Substitutions in a minibinder against a Henriciella DUF3892 domain-containing protein

The starting design is a 92-residue minibinder that lays its first two helices, a loop and a strand against a helix of its target, a DUF3892 domain-containing protein from Henriciella.

Target sequence: MMKARQVKWVERNETDPHRRISRLGGDDFTHTVLEAIMNVHHGECRYWMIYQGAPVWIVLDTRPGAAYLRTEFDAGEPDMLLSLPGETKAR

Starting design: SSYNESFGKLREELMKRDDPESKKFAQELVDVAWKIKIKNGKIIISPEDKKEVKKFWKKYKKLFDNKDYSDEAKEYAKDLKKLFKKVVKQNQ

Predicted structure:
Amino acid sequence: MMKARQVKWVERNETDPHRRISRLGGDDFTHTVLEAIMNVHHGECRYWMIYQGAPVWIVLDTRPGAAYLRTEFDAGEPDMLLSLPGETKAR
Amino acid sequence: SSYNESFGKLREELMKRDDPESKKFAQELVDVAWKIKIKNGKIIISPEDKKEVKKFWKKYKKLFDNKDYSDEAKEYAKDLKKLFKKVVKQNQ
Repeated sequence: MMKARQVKWVERNETDPHRRISRLGGDDFTHTVLEAIMNVHHGECRYWMIYQGAPVWIVLDTRPGAAYLRTEFDAGEPDMLLSLPGETKAR
Repeated sequence: SSYNESFGKLREELMKRDDPESKKFAQELVDVAWKIKIKNGKIIISPEDKKEVKKFWKKYKKLFDNKDYSDEAKEYAKDLKKLFKKVVKQNQ
């Protein structure tokens, strides 16, 4: 049965233009971006976040050379995800 | 921890290193991770993808035993060695 997890923070990766997020997490979990991508791809977990007071799904997308995560409303860059605070501030 | 965690954590260790071989290993690790699906404890992989995983395993299997990895990364590498041995030796 697939678990839905709220993402409350992200760790940015300033040197990887294909995966600008290195980790993501919430109240009870921390996942590397590759783990999260594989969890979504294999149907083991779903992720969501609050953006401007509303819940949005985090989805898997692909581009040449990389799979990455974005919200369902992002157009190619994960701008909504990147709006989340870092882990220290989210706590 | 799942194998998904081990893939992610080993990749992070490799990406911290400066040498081209570690970066190439990290990229190819991602490529093969995508091909290996685990459902209800069973490994699901196409014959074509299995050939690619076998090539990957032959090319990089010694690098899973790199003594310079952190203790944590050595454990993730150990977990992934078990997975790759199963994938490579799997007969239908």

From the binder's first helix, Asn4 and Phe7 rest on target Met38, while Arg11 and Glu12 form salt bridges with target Asp16 and Arg23. From the second, Val30, Ala33 and Trp34 cover a largely nonpolar target patch that includes Leu34, Ile37 and Met38. All structures and binding changes described here are computational predictions, not experimental observations. Each mutant is built on and compared with the baseline, the best design up to that point.

(1) Binder Glu5, a first-helix residue that grazes target Glu35, changes to Arg, and Trp34, which lies against target Ile37, His41, Leu60 and Ala67, changes to Phe. With both applied, predicted binding goes up, and the mutant becomes the baseline. Arg5 forms a salt bridge with target Glu35, while Phe34 keeps only target Ile37 and His41. Replacing a like-charge pair with an attractive one plausibly drives the gain, although neither substitution is isolated.

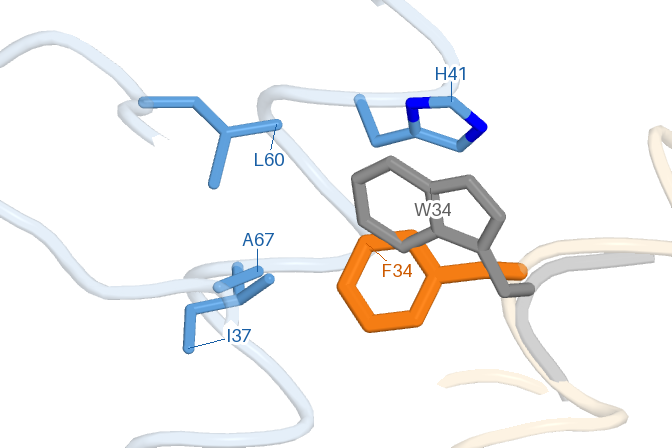
Trp34 to Phe beside target Ile37, His41, Leu60 and Ala67, with the old side chain gray, the new one orange and target residues blue. Here and below, any dashes link polar atoms that lie close in one sampled model; the discussion ignores those that don't recur across predictions.

(2) Tyr60 to Asn alters a residue in the binder's third helix that has no consistent target contact. Predicted affinity improves over the baseline, and the substitution is kept. Asn60 makes no consistent contact either, so the interface does not explain the gain.

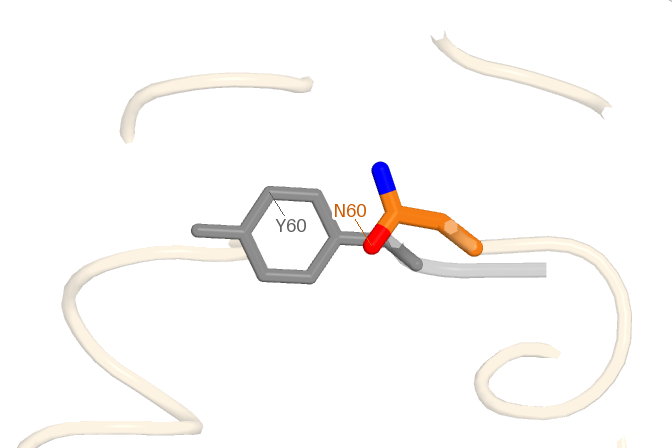
Tyr60 to Asn, with no target residue near enough to draw.

(3) Arg5 to Tyr replaces the binder's salt-bridge partner for target Glu35, and Ile36 to His alters a loop residue with a backbone hydrogen bond to target His42. The prediction places this pair far below the baseline, and it is dropped. No reliable bound arrangement emerges. The lost charge pair may be responsible, but the loop change could also contribute.

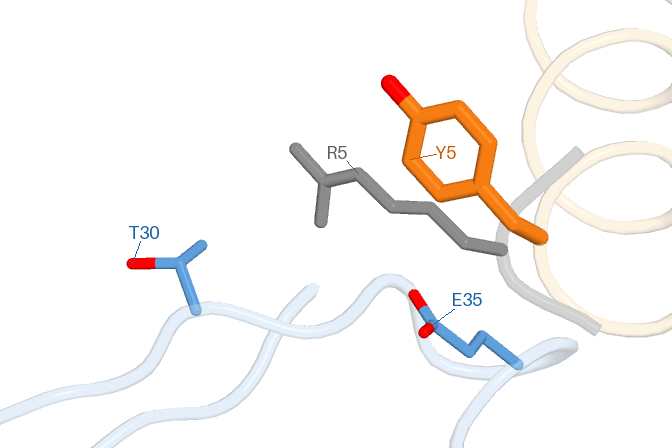
Arg5 to Tyr near target Thr30 and Glu35.

(4) Binder Arg5, still paired with target Glu35, changes to Leu on its own. This mutant's computed affinity sinks far below the baseline, so Arg5 stays. The binder cannot be placed with confidence, suggesting that at this stage a nonpolar side chain is a poor replacement for a cation beside the target's carboxylate.

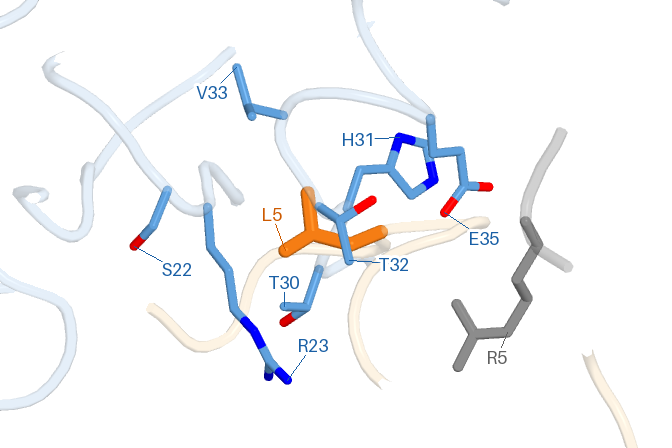
Arg5 to Leu, laid onto the earlier design's pose, near target Thr32, Glu35 and neighboring residues.

(5) Lys9 to Ser shortens a first-helix side chain that rests on target Thr32, close to the like charge of target Arg23. For predicted binding, the substitution is detrimental and is not kept. Ser9 only brushes Thr32, so the lost packing probably outweighs any relief from repulsion. Binder Glu12 also loses contact with that threonine.

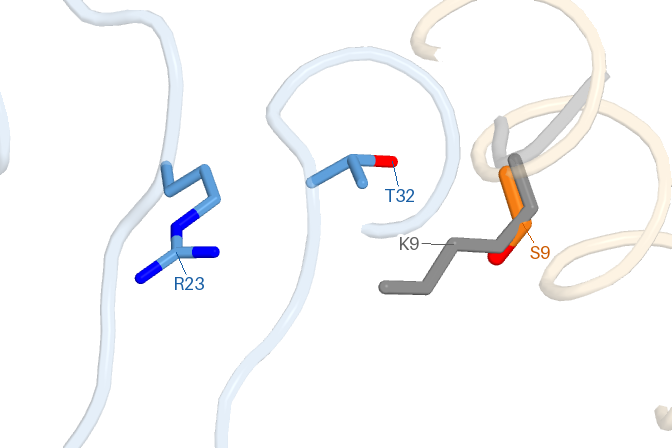
Lys9 to Ser beside target Arg23 and Thr32.

(6) Binder Phe34, now touching target Ile37, His41 and Ala67, changes to Gln. When this is applied, modelled binding goes down, and the baseline stands. Gln34 contacts target His41 and makes a backbone hydrogen bond with it, but leaves the two nonpolar partners. New contacts from binder Phe7 to target Leu34 and binder Val30 to target Arg19 do not compensate, suggesting that this site prefers a hydrophobic ring.

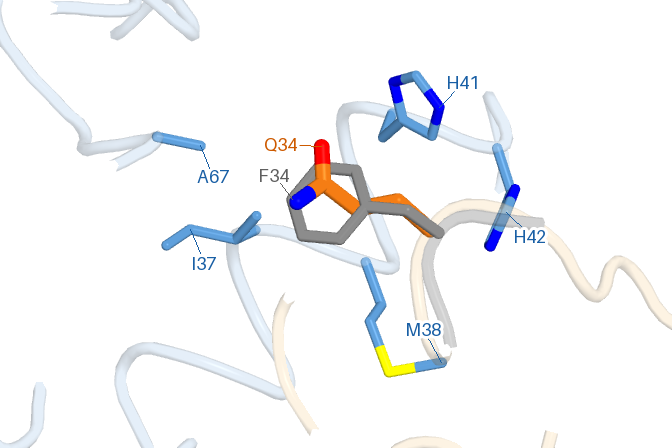
Phe34 to Gln among target Ile37, Met38, His41, His42 and Ala67.

(7) Asn4 to Tyr, Val30 to Phe and Phe34 to Trp are combined. Beforehand, Asn4 touches target Met38 and hydrogen-bonds to target Asn39 and Glu44, Val30 touches target Leu34, and Phe34 meets target Ile37, His41 and Ala67. Predicted affinity improves, and all three enter the baseline. Tyr4 lies on target Met38 and His42, Phe30 spans target Arg19, Leu34 and Ile37, and Trp34 adds target Leu60 and a backbone hydrogen bond to His42. Broader packing seems to outweigh the loss of Asn4's hydrogen bonds and of the binder's Arg5 salt bridge, though no single substitution can be credited.

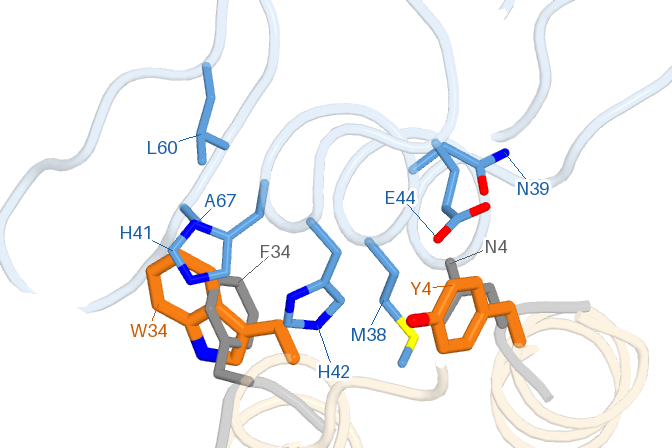
Phe34 to Trp and Asn4 to Tyr, with target residues including Met38, His41, His42 and Leu60.

(8) Glu12 to Arg reverses the charge of a binder residue that pairs with target Arg23 and rests on target Thr32. The calculation puts the mutant far below the baseline, and it is discarded. It yields no dependable pose, plausibly because the two arginines repel each other.

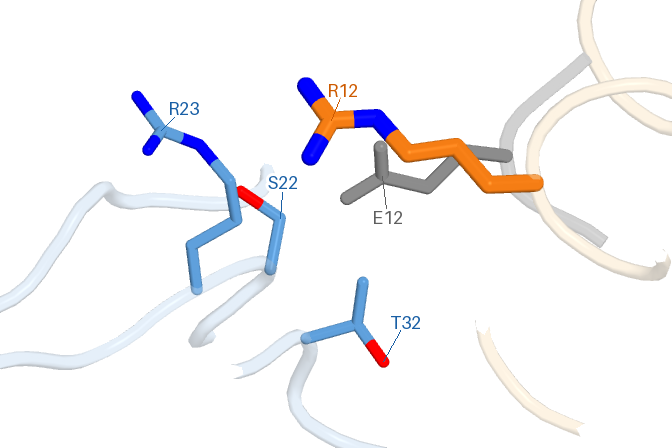
Glu12 to Arg near target Ser22, Arg23 and Thr32.

(9) The first helix receives Phe7 to Val, Arg11 to Glu and Glu12 to Phe. In the baseline, Phe7 covers target Leu34 and Met38, Arg11 pairs with target Asp16 and touches Leu34, and Glu12 engages target Arg23 and Thr32. The mutant's expected affinity falls far below the baseline, and none of the three is kept. No trustworthy complex is obtained. Shrinking a hydrophobic contact while removing two salt bridges could explain this, but the effects cannot be separated.

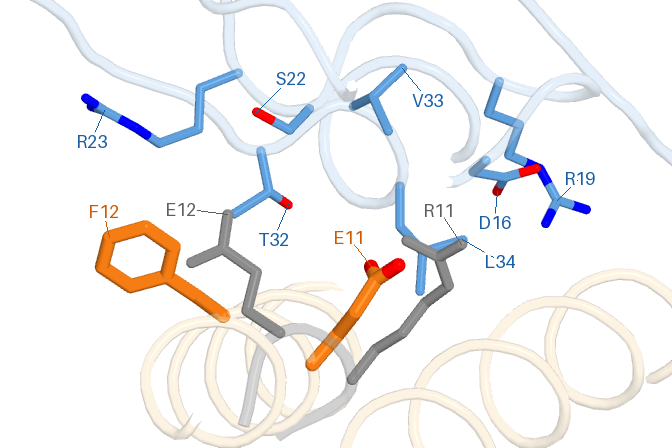
Arg11 to Glu and Glu12 to Phe, with target residues including Asp16, Arg19, Arg23 and Leu34.

(10) Binder Tyr4, on target Met38 and His42, reverts to Asn, and Arg11, which engages target Asp16 and Leu34 but lies near target Arg19, changes to Trp. The pair is predicted to benefit binding and is carried forward. Asn4 recovers its hydrogen bonds to target Asn39 and Glu44, and Trp11 settles on target Val33 and Leu34. Binder Ser1 and Arg5 also regain contact with target Glu44 and Glu35, respectively. The restored polar contacts, the new packing and reduced repulsion may all contribute.

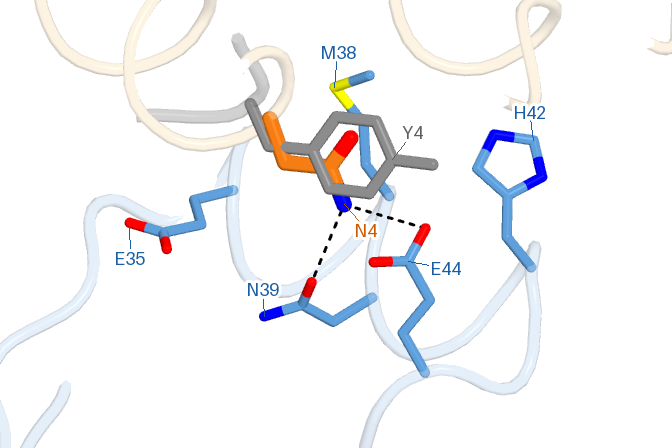
Tyr4 to Asn among target Glu35, Met38, Asn39, His42 and Glu44.

(11) Arg5 to Leu, Met15 to Ala and Phe30 to Met are made together. Arg5 rests on target Glu35, Met15 skims target Asn13 and Asp16, and Phe30 covers target Arg19, Leu34 and Ile37. With these applied, predicted binding drops sharply, and the baseline is unchanged. The binder's placement becomes uncertain. Leu5 is a likely contributor given mutant 4, although the other substitutions may also matter.

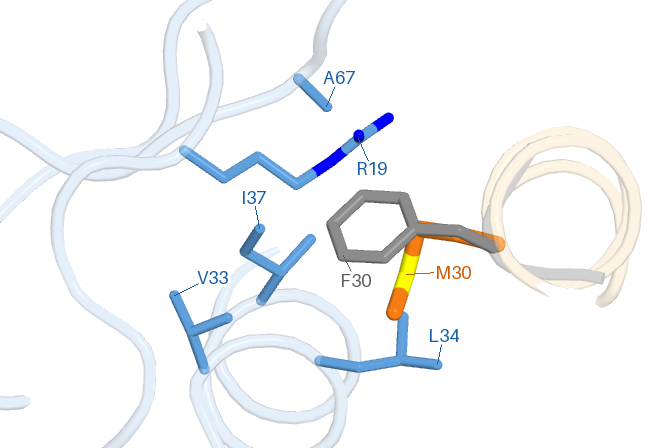
Phe30 to Met, laid onto the earlier design's pose, near target Arg19, Val33, Leu34, Ile37 and Ala67.

(12) Binder Glu13, which has no stable target contact, changes to Tyr, and Asp31, salt-bridged from the second helix to target Arg19, changes to Asn. Computed affinity is roughly retained, and the pair is not adopted. Tyr13 finds no partner, Asn31 hydrogen-bonds to target Arg19, and binder Ala33 loses contact with target Met38. A neutral hydrogen bond may be an adequate substitute for this salt bridge.

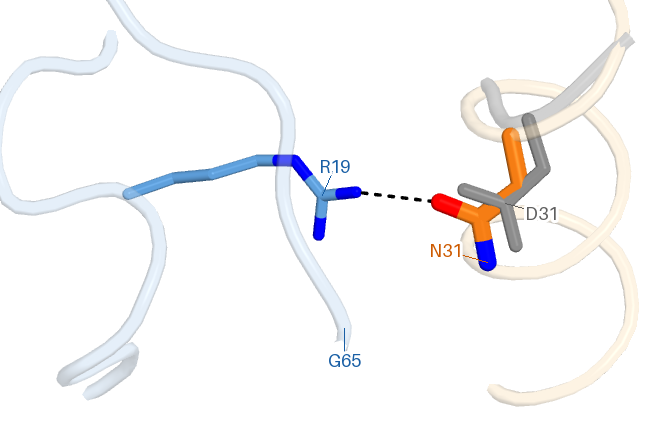
Asp31 to Asn beside target Arg19 and Gly65.

(13) Glu12 to Gln neutralizes the binder residue that meets target Arg23 and Thr32. The prediction places it about level with the baseline, which keeps Glu12. Gln12 retains the threonine contact without the salt bridge, and binder Lys9 and Lys16 no longer lie close to target Arg23. The negative charge appears dispensable, perhaps because reduced repulsion offsets its loss.

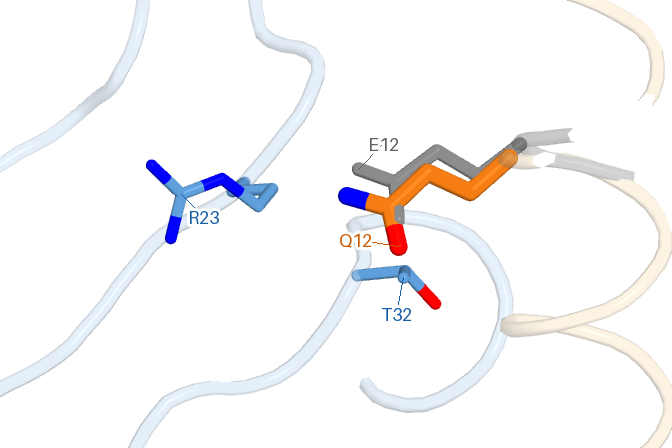
Glu12 to Gln beside target Arg23 and Thr32.

(14) The same binder Glu12, in contact with target Arg23 and Thr32, changes to Tyr. This mutant's predicted affinity rises above the baseline, which it replaces. Tyr12 lies against target Glu11, Ser22, Arg23 and Thr32, hydrogen-bonding to the glutamate and the arginine. Binder Trp11 gains target Ser22 and Thr32, and binder Phe30 gains target Val33. Tyrosine probably suits this polar surface by combining a broad ring with a hydroxyl that can both donate and accept hydrogen bonds.

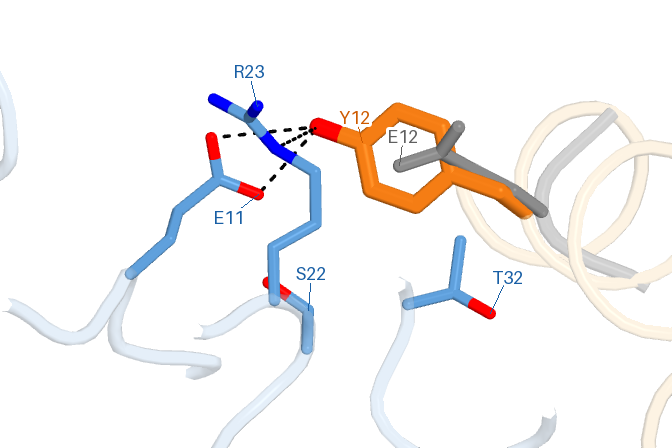
Glu12 to Tyr among target Glu11, Ser22, Arg23 and Thr32.

(15) Binder Arg5, on target Glu35, and binder Trp34, on target Ile37, His41, Leu60, Thr62 and Ala67, both change to Tyr. For modelled binding, the combination is detrimental and is set aside. Tyr5 still touches target Glu35, but Tyr34 reaches only target His41 and Ala67, and its backbone hydrogen bond moves from target His42 to His41. Reduced coverage, the lost positive charge or both may be responsible.

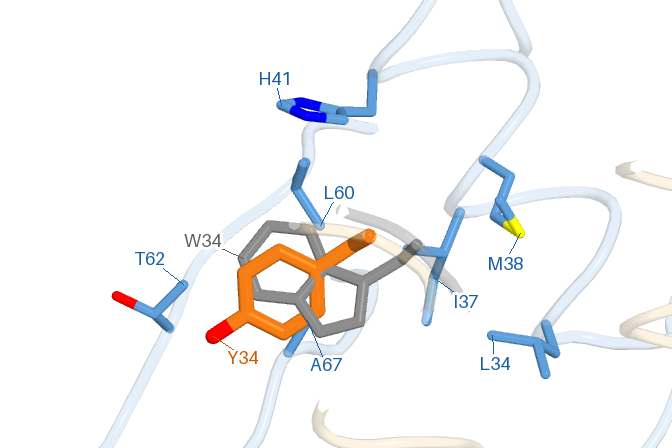
Trp34 to Tyr, with target residues including Ile37, His41, Leu60, Thr62 and Ala67.

(16) Ala33 to Val enlarges a second-helix residue that sits against target Leu34. When it is applied, predicted binding goes down steeply, so Ala33 stays. Val33 touches both target Leu34 and Met38, the backbone hydrogen bond of binder Trp34 shifts from target His42 to His41, and binder Asn4 gains a bond to His42. These contacts do not readily explain so large a loss. The branched side chain may crowd the interface or destabilize the helix.

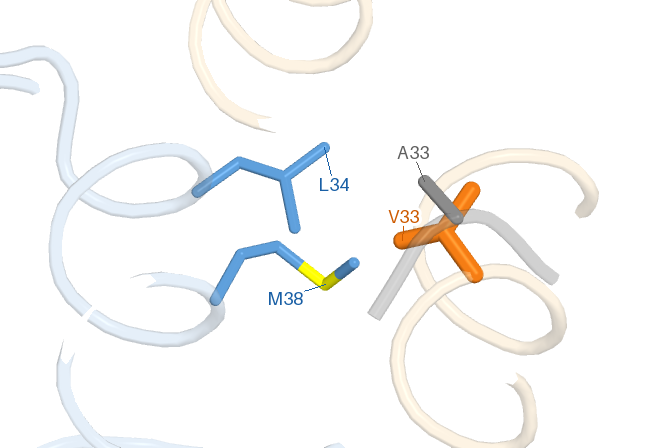
Ala33 to Val beside target Leu34 and Met38.

Mutant 14 is the best design overall, with a confidently modelled interface and predicted binding far better than at the start. Its net substitutions are Glu5 to Arg, Arg11 to Trp, Glu12 to Tyr, Val30 to Phe and Tyr60 to Asn.

Final design: SSYNRSFGKLWYELMKRDDPESKKFAQELFDVAWKIKIKNGKIIISPEDKKEVKKFWKKNKKLFDNKDYSDEAKEYAKDLKKLFKKVVKQNQ

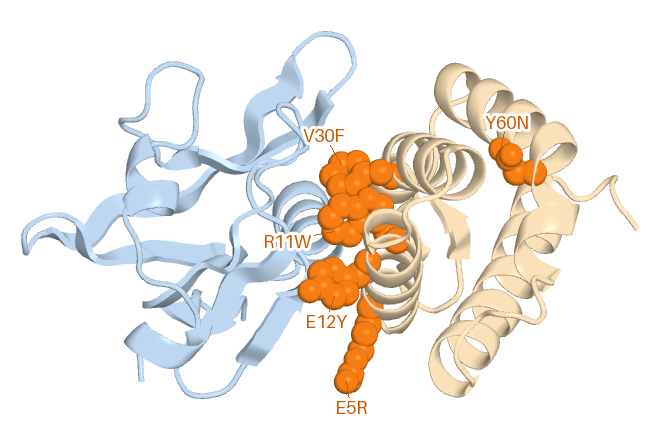
The final complex, with the target pale blue, the binder pale orange and side chains that differ from the start as orange spheres.

The predictions favor a binder that covers the target's nonpolar surface around Val33, Leu34, Ile37 and Met38 with large aromatic side chains, here Phe7, Trp11, Phe30 and Trp34, while keeping a small Ala at binder position 33. Support for those four rings comes mostly from combined substitutions. Around this core, the favored binder residues are polar: Asn4 toward target Asn39 and Glu44, Arg5 beside target Glu35, Tyr12 against target Glu11 and Arg23, and Asp or Asn at position 31 facing target Arg19. The predictions disfavor Leu at binder position 5, Ser at 9, Arg at 12, Val at 33 and Gln at 34, each of which lowers computed binding on its own.